Mutating a nanobody against an ABC transporter-related protein

The target was an ABC transporter-related protein from Halanaerobiales: MANIIEIKNLKKIINNKLILKGVSLNIPQGSIFGLIGPNGAGKTTLIRHLLGLYKPTEGQILIMSNSERHIKNKIGFMLHATGLYPVLTCYQNLDLYATIYNLNNSEKKINNILKTVGLLNRKNDRVAELSKGMKQKLVLARALLHEPEILILDEPTVGLEIEMKVWFRNFIKTFVDDKLRTVIISSHELSELEKICTHVAIIRDGMIVKQYRKNELPTDVSLEDLYLKSGGEMS

The starting nanobody, numbered sequentially along its chain: QVQLQESGGGLVQAGGSLRLSCKASGIFLSFYDVTWYRQAPGKERELVALIKFFGGTATVDSVKGRFTISRDNVQNTVYLEMNNLKPEDTAVYYCNAMSSVFGSEYWGQGTQVTVSS

Predicted complex (target, then binder):
Amino acid sequence: MANIIEIKNLKKIINNKLILKGVSLNIPQGSIFGLIGPNGAGKTTLIRHLLGLYKPTEGQILIMSNSERHIKNKIGFMLHATGLYPVLTCYQNLDLYATIYNLNNSEKKINNILKTVGLLNRKNDRVAELSKGMKQKLVLARALLHEPEILILDEPTVGLEIEMKVWFRNFIKTFVDDKLRTVIISSHELSELEKICTHVAIIRDGMIVKQYRKNELPTDVSLEDLYLKSGGEMS
Amino acid sequence: QVQLQESGGGLVQAGGSLRLSCKASGIFLSFYDVTWYRQAPGKERELVALIKFFGGTATVDSVKGRFTISRDNVQNTVYLEMNNLKPEDTAVYYCNAMSSVFGSEYWGQGTQVTVSS
Repeated sequence: MANIIEIKNLKKIINNKLILKGVSLNIPQGSIFGLIGPNGAGKTTLIRHLLGLYKPTEGQILIMSNSERHIKNKIGFMLHATGLYPVLTCYQNLDLYATIYNLNNSEKKINNILKTVGLLNRKNDRVAELSKGMKQKLVLARALLHEPEILILDEPTVGLEIEMKVWFRNFIKTFVDDKLRTVIISSHELSELEKICTHVAIIRDGMIVKQYRKNELPTDVSLEDLYLKSGGEMS
Repeated sequence: QVQLQESGGGLVQAGGSLRLSCKASGIFLSFYDVTWYRQAPGKERELVALIKFFGGTATVDSVKGRFTISRDNVQNTVYLEMNNLKPEDTAVYYCNAMSSVFGSEYWGQGTQVTVSS
């Protein structure tokens, strides 16, 4: 099984605190990879390294054979803050990204992705007028506009209604159906990840404490059970 | 203390060029999406150009091909190169830095650009 991301002994010091304490992790191509852990465990810090926002203090990260020049074209992302421009329309927000990614036939691609996320009838609405759920749909559309091979989602459904969470899970399953595209999802909502993840890593206090393939677990063992048990396995 | 300081504005004749600078202190602009906005008298503030934290750039259609945004991480400065200026480009230009990572947002005080015919 080929790994699309390899992380080797990643350490990170921020403000004189060791936030990542030697993280090693492999993410298989075609997986829905769940990164679970409590708030402050290092999930977001790890994701920021995958996006090139942080440089490792020690260790290394290999993404698709270490081609940093190609990373922005291969990765779509949703982060803590939306990064949307409230004074611009839905269409205009996506058009800025079409320019950034140098996309051909951008008008057609923008209309298609807006239709896919259910915002086509709002394409000329300013983002300032959108609900929180609609903003999240627009961020997802933006993340997908350039047809990435890797989708990185940092707590993508926190604070959203159940119908939006269901919609999001179904979309993610469809996105990886070809087994060529890969999704990485950070969350502390274990029940949501359990419904879609193929692989899971548990992070606590800046360390990967356990990794599992979902299909290798007994059917009567939940991610919640594994998460709670992992807190005791270090003792 | 975080500060964004714009400079390089002034009076220029139509067809001329200016280079605006946005220099930061208290933050590293390489971690931020930096956006130039402008506001003409009696009009709403409008987005002009942006550079994302990962290096991607974009400009709005009204200035496409005339304005170029760039970043110098050593100088901790973002530039807006404005060529073939038109009277309708007359405005106060503002630098904005926003982080998807930190959730923070900062504004400069603005610099006046006046394009005479």

All structures and binding effects described here were predicted by computation, and none was measured.

The first candidate was T35A/L50F, and its predicted binding, in a word, was worse, by a wide margin. In the starting design, binder T35 in CDR1 and L50 in CDR2 both lay against target Y85, and L50 also met target L96. The variant could not be placed reliably. Shrinking one side chain while enlarging the other may have spoiled the fit around Y85.

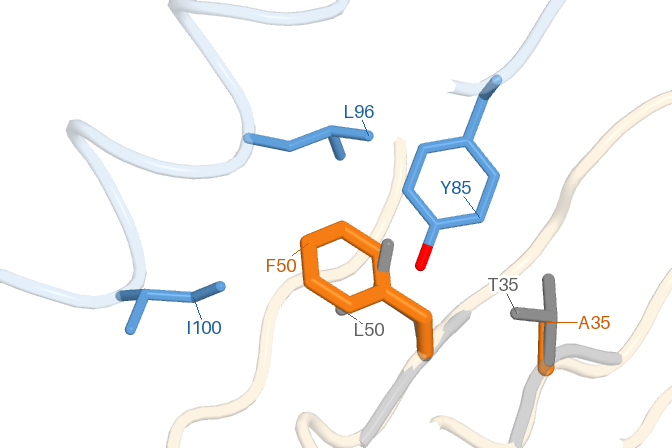
T35A/L50F laid onto the earlier pose, with old side chains gray, new ones orange, and target Y85, L96 and I100 blue. Here and below, any dashes link polar atoms that lie close in one sampled model; the text goes by what most predictions agree on, which may be fewer bonds.

The F53W variant's predicted affinity decreased sharply. Binder F53, in CDR2, had rested on target L53 and F77. Tryptophan offered these nonpolar residues a larger ring, but no dependable complex emerged, so there were no new contacts to explain the loss. The starting design remained the template, the best design so far.

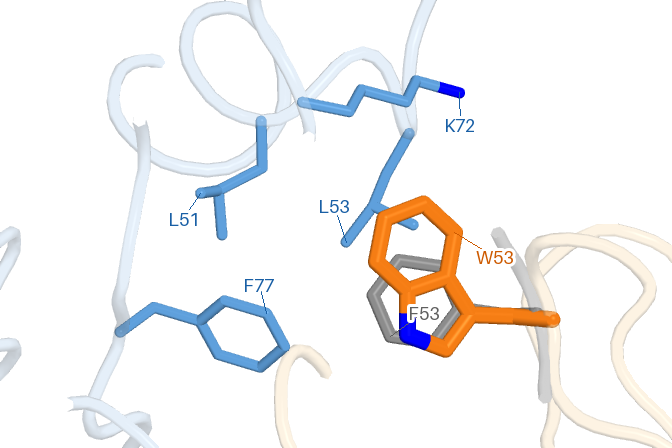
F53W beside target L51, L53, K72 and F77.

With F31E/T57V, modelled affinity rose greatly, and this candidate became the template. In CDR1, F31 had only grazed target L53, whereas E31 settled against it, presumably through its methylene groups. In CDR2, V57 stayed as peripheral to target T99 and I100 as threonine had been. Elsewhere, binder F53 reached target L51, and binder T35 and S100 gained hydrogen bonds to target Y85 and the G83 backbone, respectively. The gain may have reflected a resettling of the whole interface, and neither mutation could be credited alone.

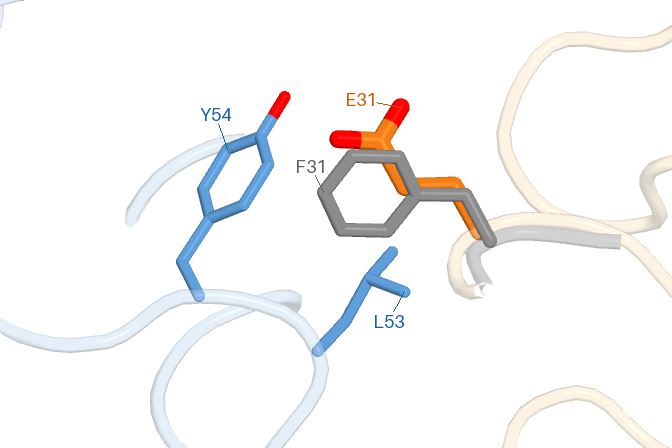
F31E beside target L53 and Y54.

The model suggested that K52R/F53H left affinity far lower than before. In the template's CDR2, K52 hydrogen-bonded to target Y97 but sat near the like charge of target R142, while binder F53 lay among target L51, L53, F77 and L79. The variant's placement was uncertain. Arginine kept the positive charge in a bulkier form and histidine brought polarity to a greasy patch, so either could have done harm.

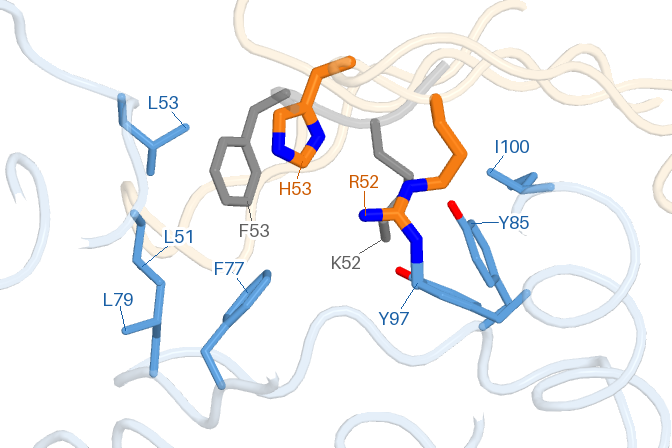
K52R/F53H with target L51, L53, F77, Y97 and I100.

Here S30W/S100I lowered predicted binding. In CDR1, S30 had only brushed target L53, and W30 leaned on target Y54. In CDR3, the new isoleucine kept serine's contact with target L79 and its backbone hydrogen bond to A81, but lost the bonds to H80 and G83. Binder E31, T35 and M98 also lost interactions, and together these losses apparently outweighed gains at binder W30, K52 and V101.

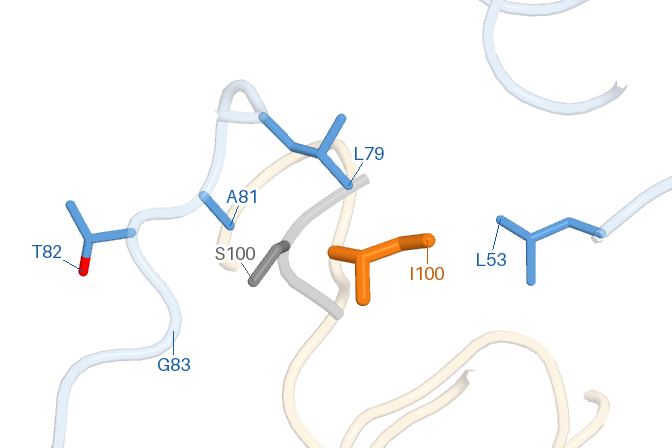
S100I beside target L79, A81, T82 and G83.

Predicted engagement of the target by the S30V/F54T variant waned severely, and no trustworthy pose was found. Binder S30 had been marginal, whereas F54 in CDR2 had contacted target K72, F77, Y97 and I100. Trading that ring for a small polar side chain was the likelier cause, although it was not tested alone.

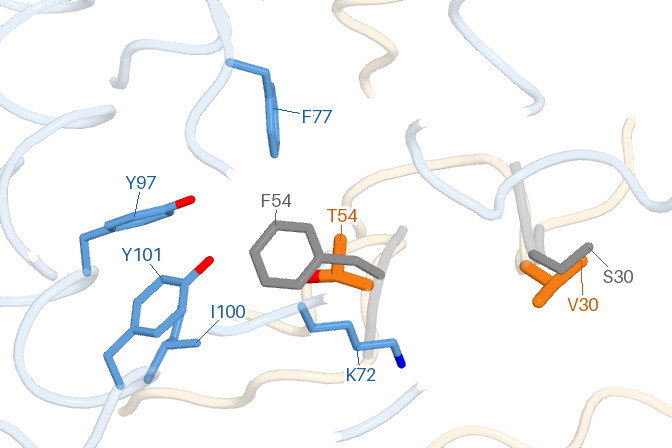
S30V/F54T with target K72, F77, Y97 and I100.

Summed up in a word, the predicted effect of V101I was neutral. This CDR3 residue stayed against target R48 and exchanged target L79 for T44. One extra carbon seemed to shift the packing without improving it, and the template kept valine.

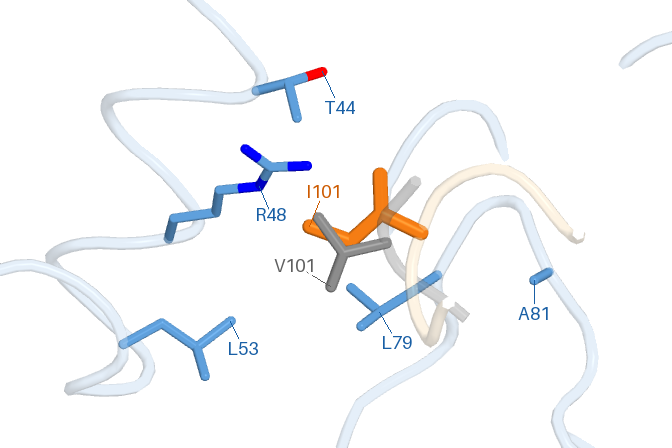
V101I beside target T44, R48 and L79.

The K52L/F53W variant's computed affinity increased, making it the new template. Binder L52 gave up lysine's hydrogen bond to target Y97 but still nestled against target Y97 and I100, and it put no positive charge near target R142. Binder W53 kept target L51, L53 and F77 and reached I71 in place of L79, while binder S100 lost its bond to target G83. Since F53W alone had fared badly in the starting design, its effect evidently depended on context. Relief of charge repulsion was a plausible source of the gain, but K52L was never isolated.

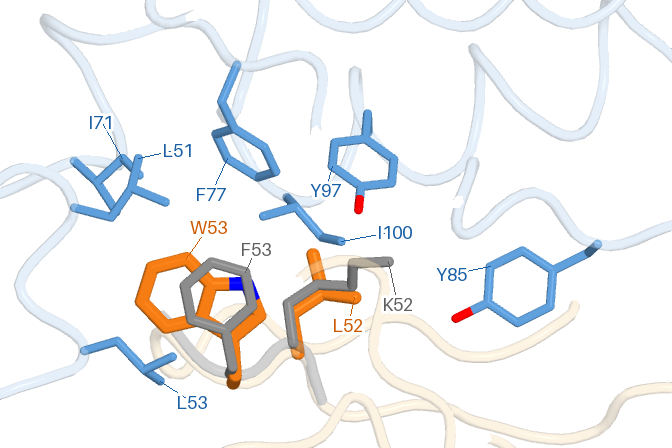
K52L/F53W among target L51, L53, I71, F77, Y97 and I100.

With V101F, predicted affinity rose, and the mutation joined the template. Valine had touched target R48, L53 and L79. Phenylalanine kept these, added target L51 and made a backbone hydrogen bond to R48. Next door, binder S100 gained hydrogen bonds to the target backbone at A81 and G83. The ring probably filled this leucine-rich surface better than a small aliphatic side chain could.

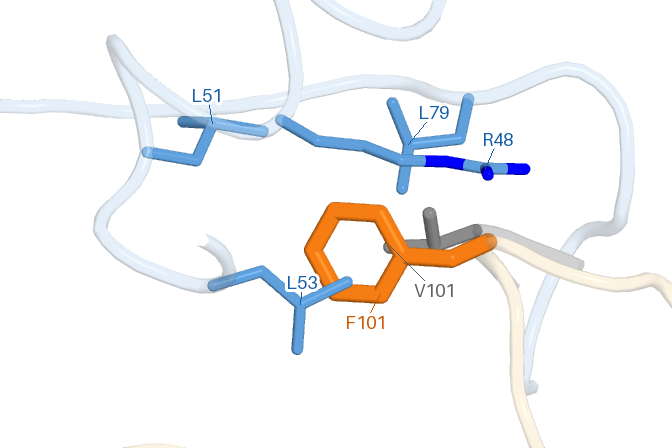
V101F beside target R48, L51, L53 and L79.

The model suggested that F102Y left affinity about where it was. Either ring at this CDR3 position lay against target R48, and the hydroxyl added a hydrogen bond to target Y54. Such a bond may do little more than replace one with water. The template kept F102.

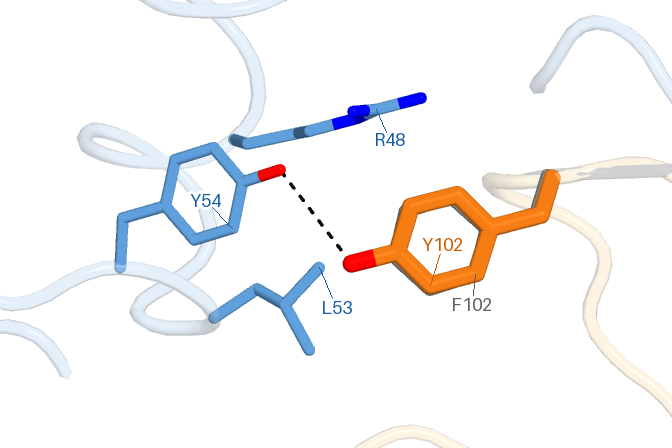
F102Y beside target R48, L53 and Y54.

Here F54Y/A58T, both in CDR2, reduced expected binding. The new tyrosine kept target K72 and hydrogen-bonded to target Y101, but left target F77 and I100. Binder T58 added target L96 to alanine's contacts with T99 and I100. Meanwhile, binder W53 traded target F77 for G52, and binder T35 lost its bond to target Y85. The new contacts apparently did not repay the lost ones, including the nonpolar packing around F77.

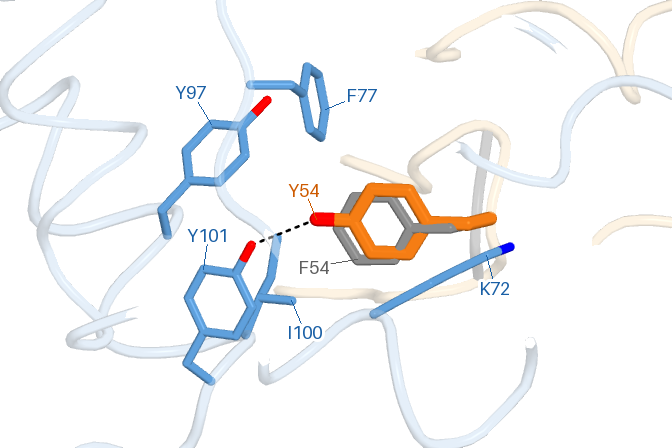
F54Y beside target K72, F77, I100 and Y101.

Modelled engagement of the target by the F101Y variant weakened. The ring still met target R48, L51, L53 and L79, but the backbone hydrogen bond to R48 disappeared. The only chemical difference was a hydroxyl, which may have been costly to bury among leucines or may have nudged the loop out of position.

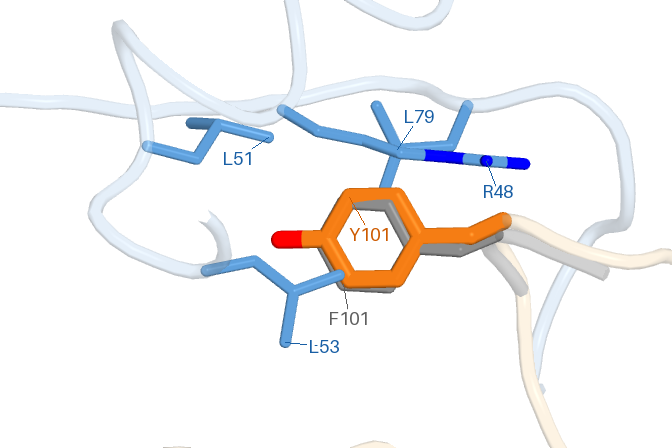
F101Y beside target R48, L51, L53 and L79.

For F54H/G103N, the one-word verdict on predicted binding was worse. Histidine retained target K72 but, like tyrosine before it, lost target F77 and I100, and the bond from binder T35 to target Y85 vanished again. In CDR3, N103 pressed on target A81, which glycine had hardly reached. The repeated pattern pointed to binder position 54, though losing a flexible glycine could also have mattered.

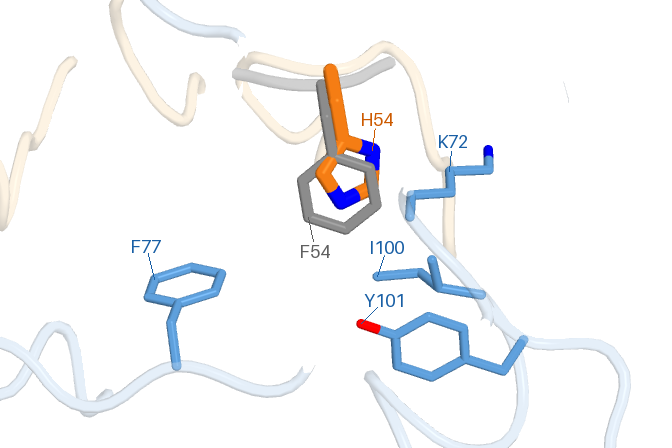
F54H beside target K72, F77, I100 and Y101.

The S30T/S100L variant's predicted affinity was roughly maintained, and the template stayed as it was. Binder T30 remained at the fringe of target L53. Binder L100 lacked serine's hydroxyl, but it lay against target F77, L79 and G83 and formed main-chain hydrogen bonds with H80 and A81. These seemed to make up for the lost side-chain bonds.

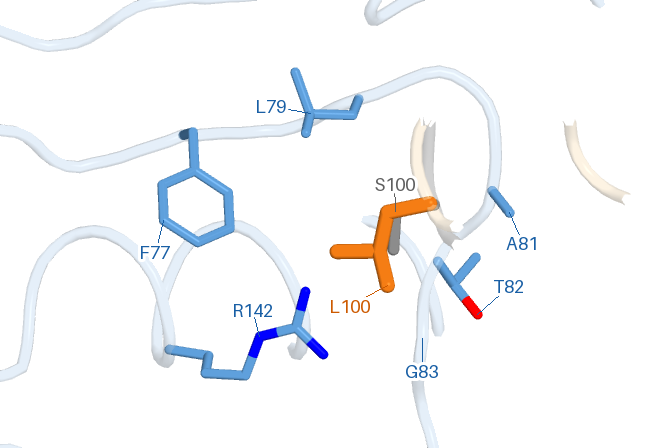
S100L beside target F77, L79, A81 and G83.

With G56L/F102K, computed affinity fell steeply. Binder F102 had rested on target R48, whereas lysine scarcely reached it and brought a like charge. In CDR2, L56 contacted target I100 and Y101, where glycine had only skimmed I100. Binder F54 lost its own contact with that isoleucine, and binder S100 lost a bond to target A81. Losing the ring beside R48, crowding F54, or both could have been responsible.

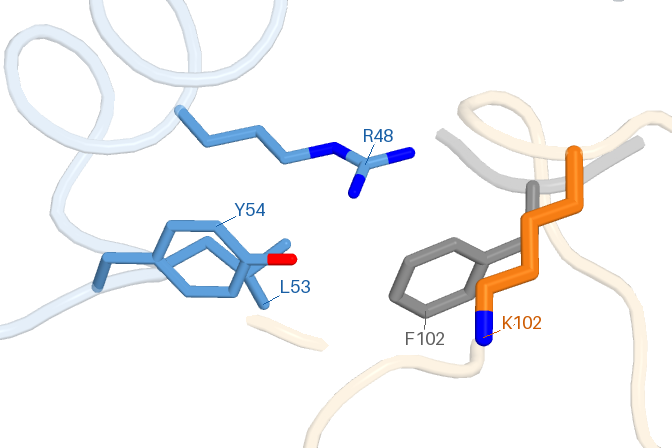
F102K beside target R48, L53 and Y54.

The model suggested that W53Y/F102Y left affinity essentially unchanged, so neither mutation was kept. Binder Y53 held on to target L53 and exchanged packing on target L51 and F77 for a hydrogen bond to the L51 backbone. Binder Y102 again bonded to target Y54. Elsewhere, binder L47 gained target L88, while binder F54 lost target F77 and binder T35 its bond to target Y85. As F102Y alone had been neutral, tyrosine at position 53 appeared to be an even trade.

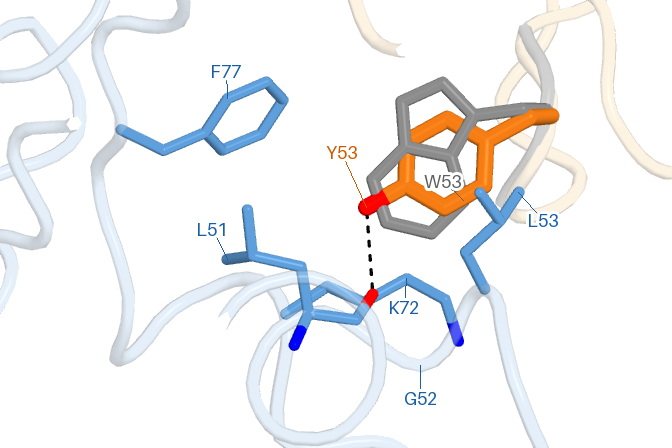
W53Y beside target L51, G52, L53 and F77.

The best design carried F31E/K52L/F53W/T57V/V101F, had a confidently modelled interface, and was predicted to bind far better than the start: QVQLQESGGGLVQAGGSLRLSCKASGIFLSEYDVTWYRQAPGKERELVALILWFGGVATVDSVKGRFTISRDNVQNTVYLEMNNLKPEDTAVYYCNAMSSFFGSEYWGQGTQVTVSS

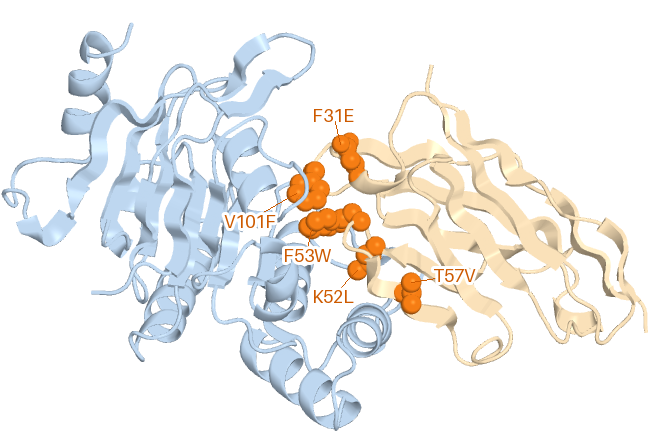
The final complex, with the target pale blue, the binder pale orange, and side chains that differ from the start as orange spheres.

Overall, the predictions favored a largely nonpolar binding face built on CDR2 and CDR3. In CDR2, that meant leucine at 52 against target Y97 and I100, paired with tryptophan or tyrosine at 53 by target L51 and L53, and phenylalanine at 54 spanning target K72, F77 and I100. In CDR3, it meant phenylalanine at 101 on the target's leucines, phenylalanine or tyrosine at 102 against target R48, and serine or leucine at 100 along the target loop from L79 to G83. Binder T35, L47, L50 and M98 surrounded target Y85, and framework E44 formed a salt bridge with target R126, although L47, M98 and E44 were never varied. Binder E31 and V57 were favored as a pair.

Among single mutations, the predictions disfavored tyrosine at binder position 101 and tryptophan at 53 in the otherwise unchanged starting design. Paired mutations argued, less directly, against more polar residues at 54, lysine at 102 with bulk at 56, and the combinations K52R/F53H, S30W/S100I and T35A/L50F. A new side-chain hydrogen bond was not enough to raise predicted affinity, particularly when it came at the cost of nonpolar packing.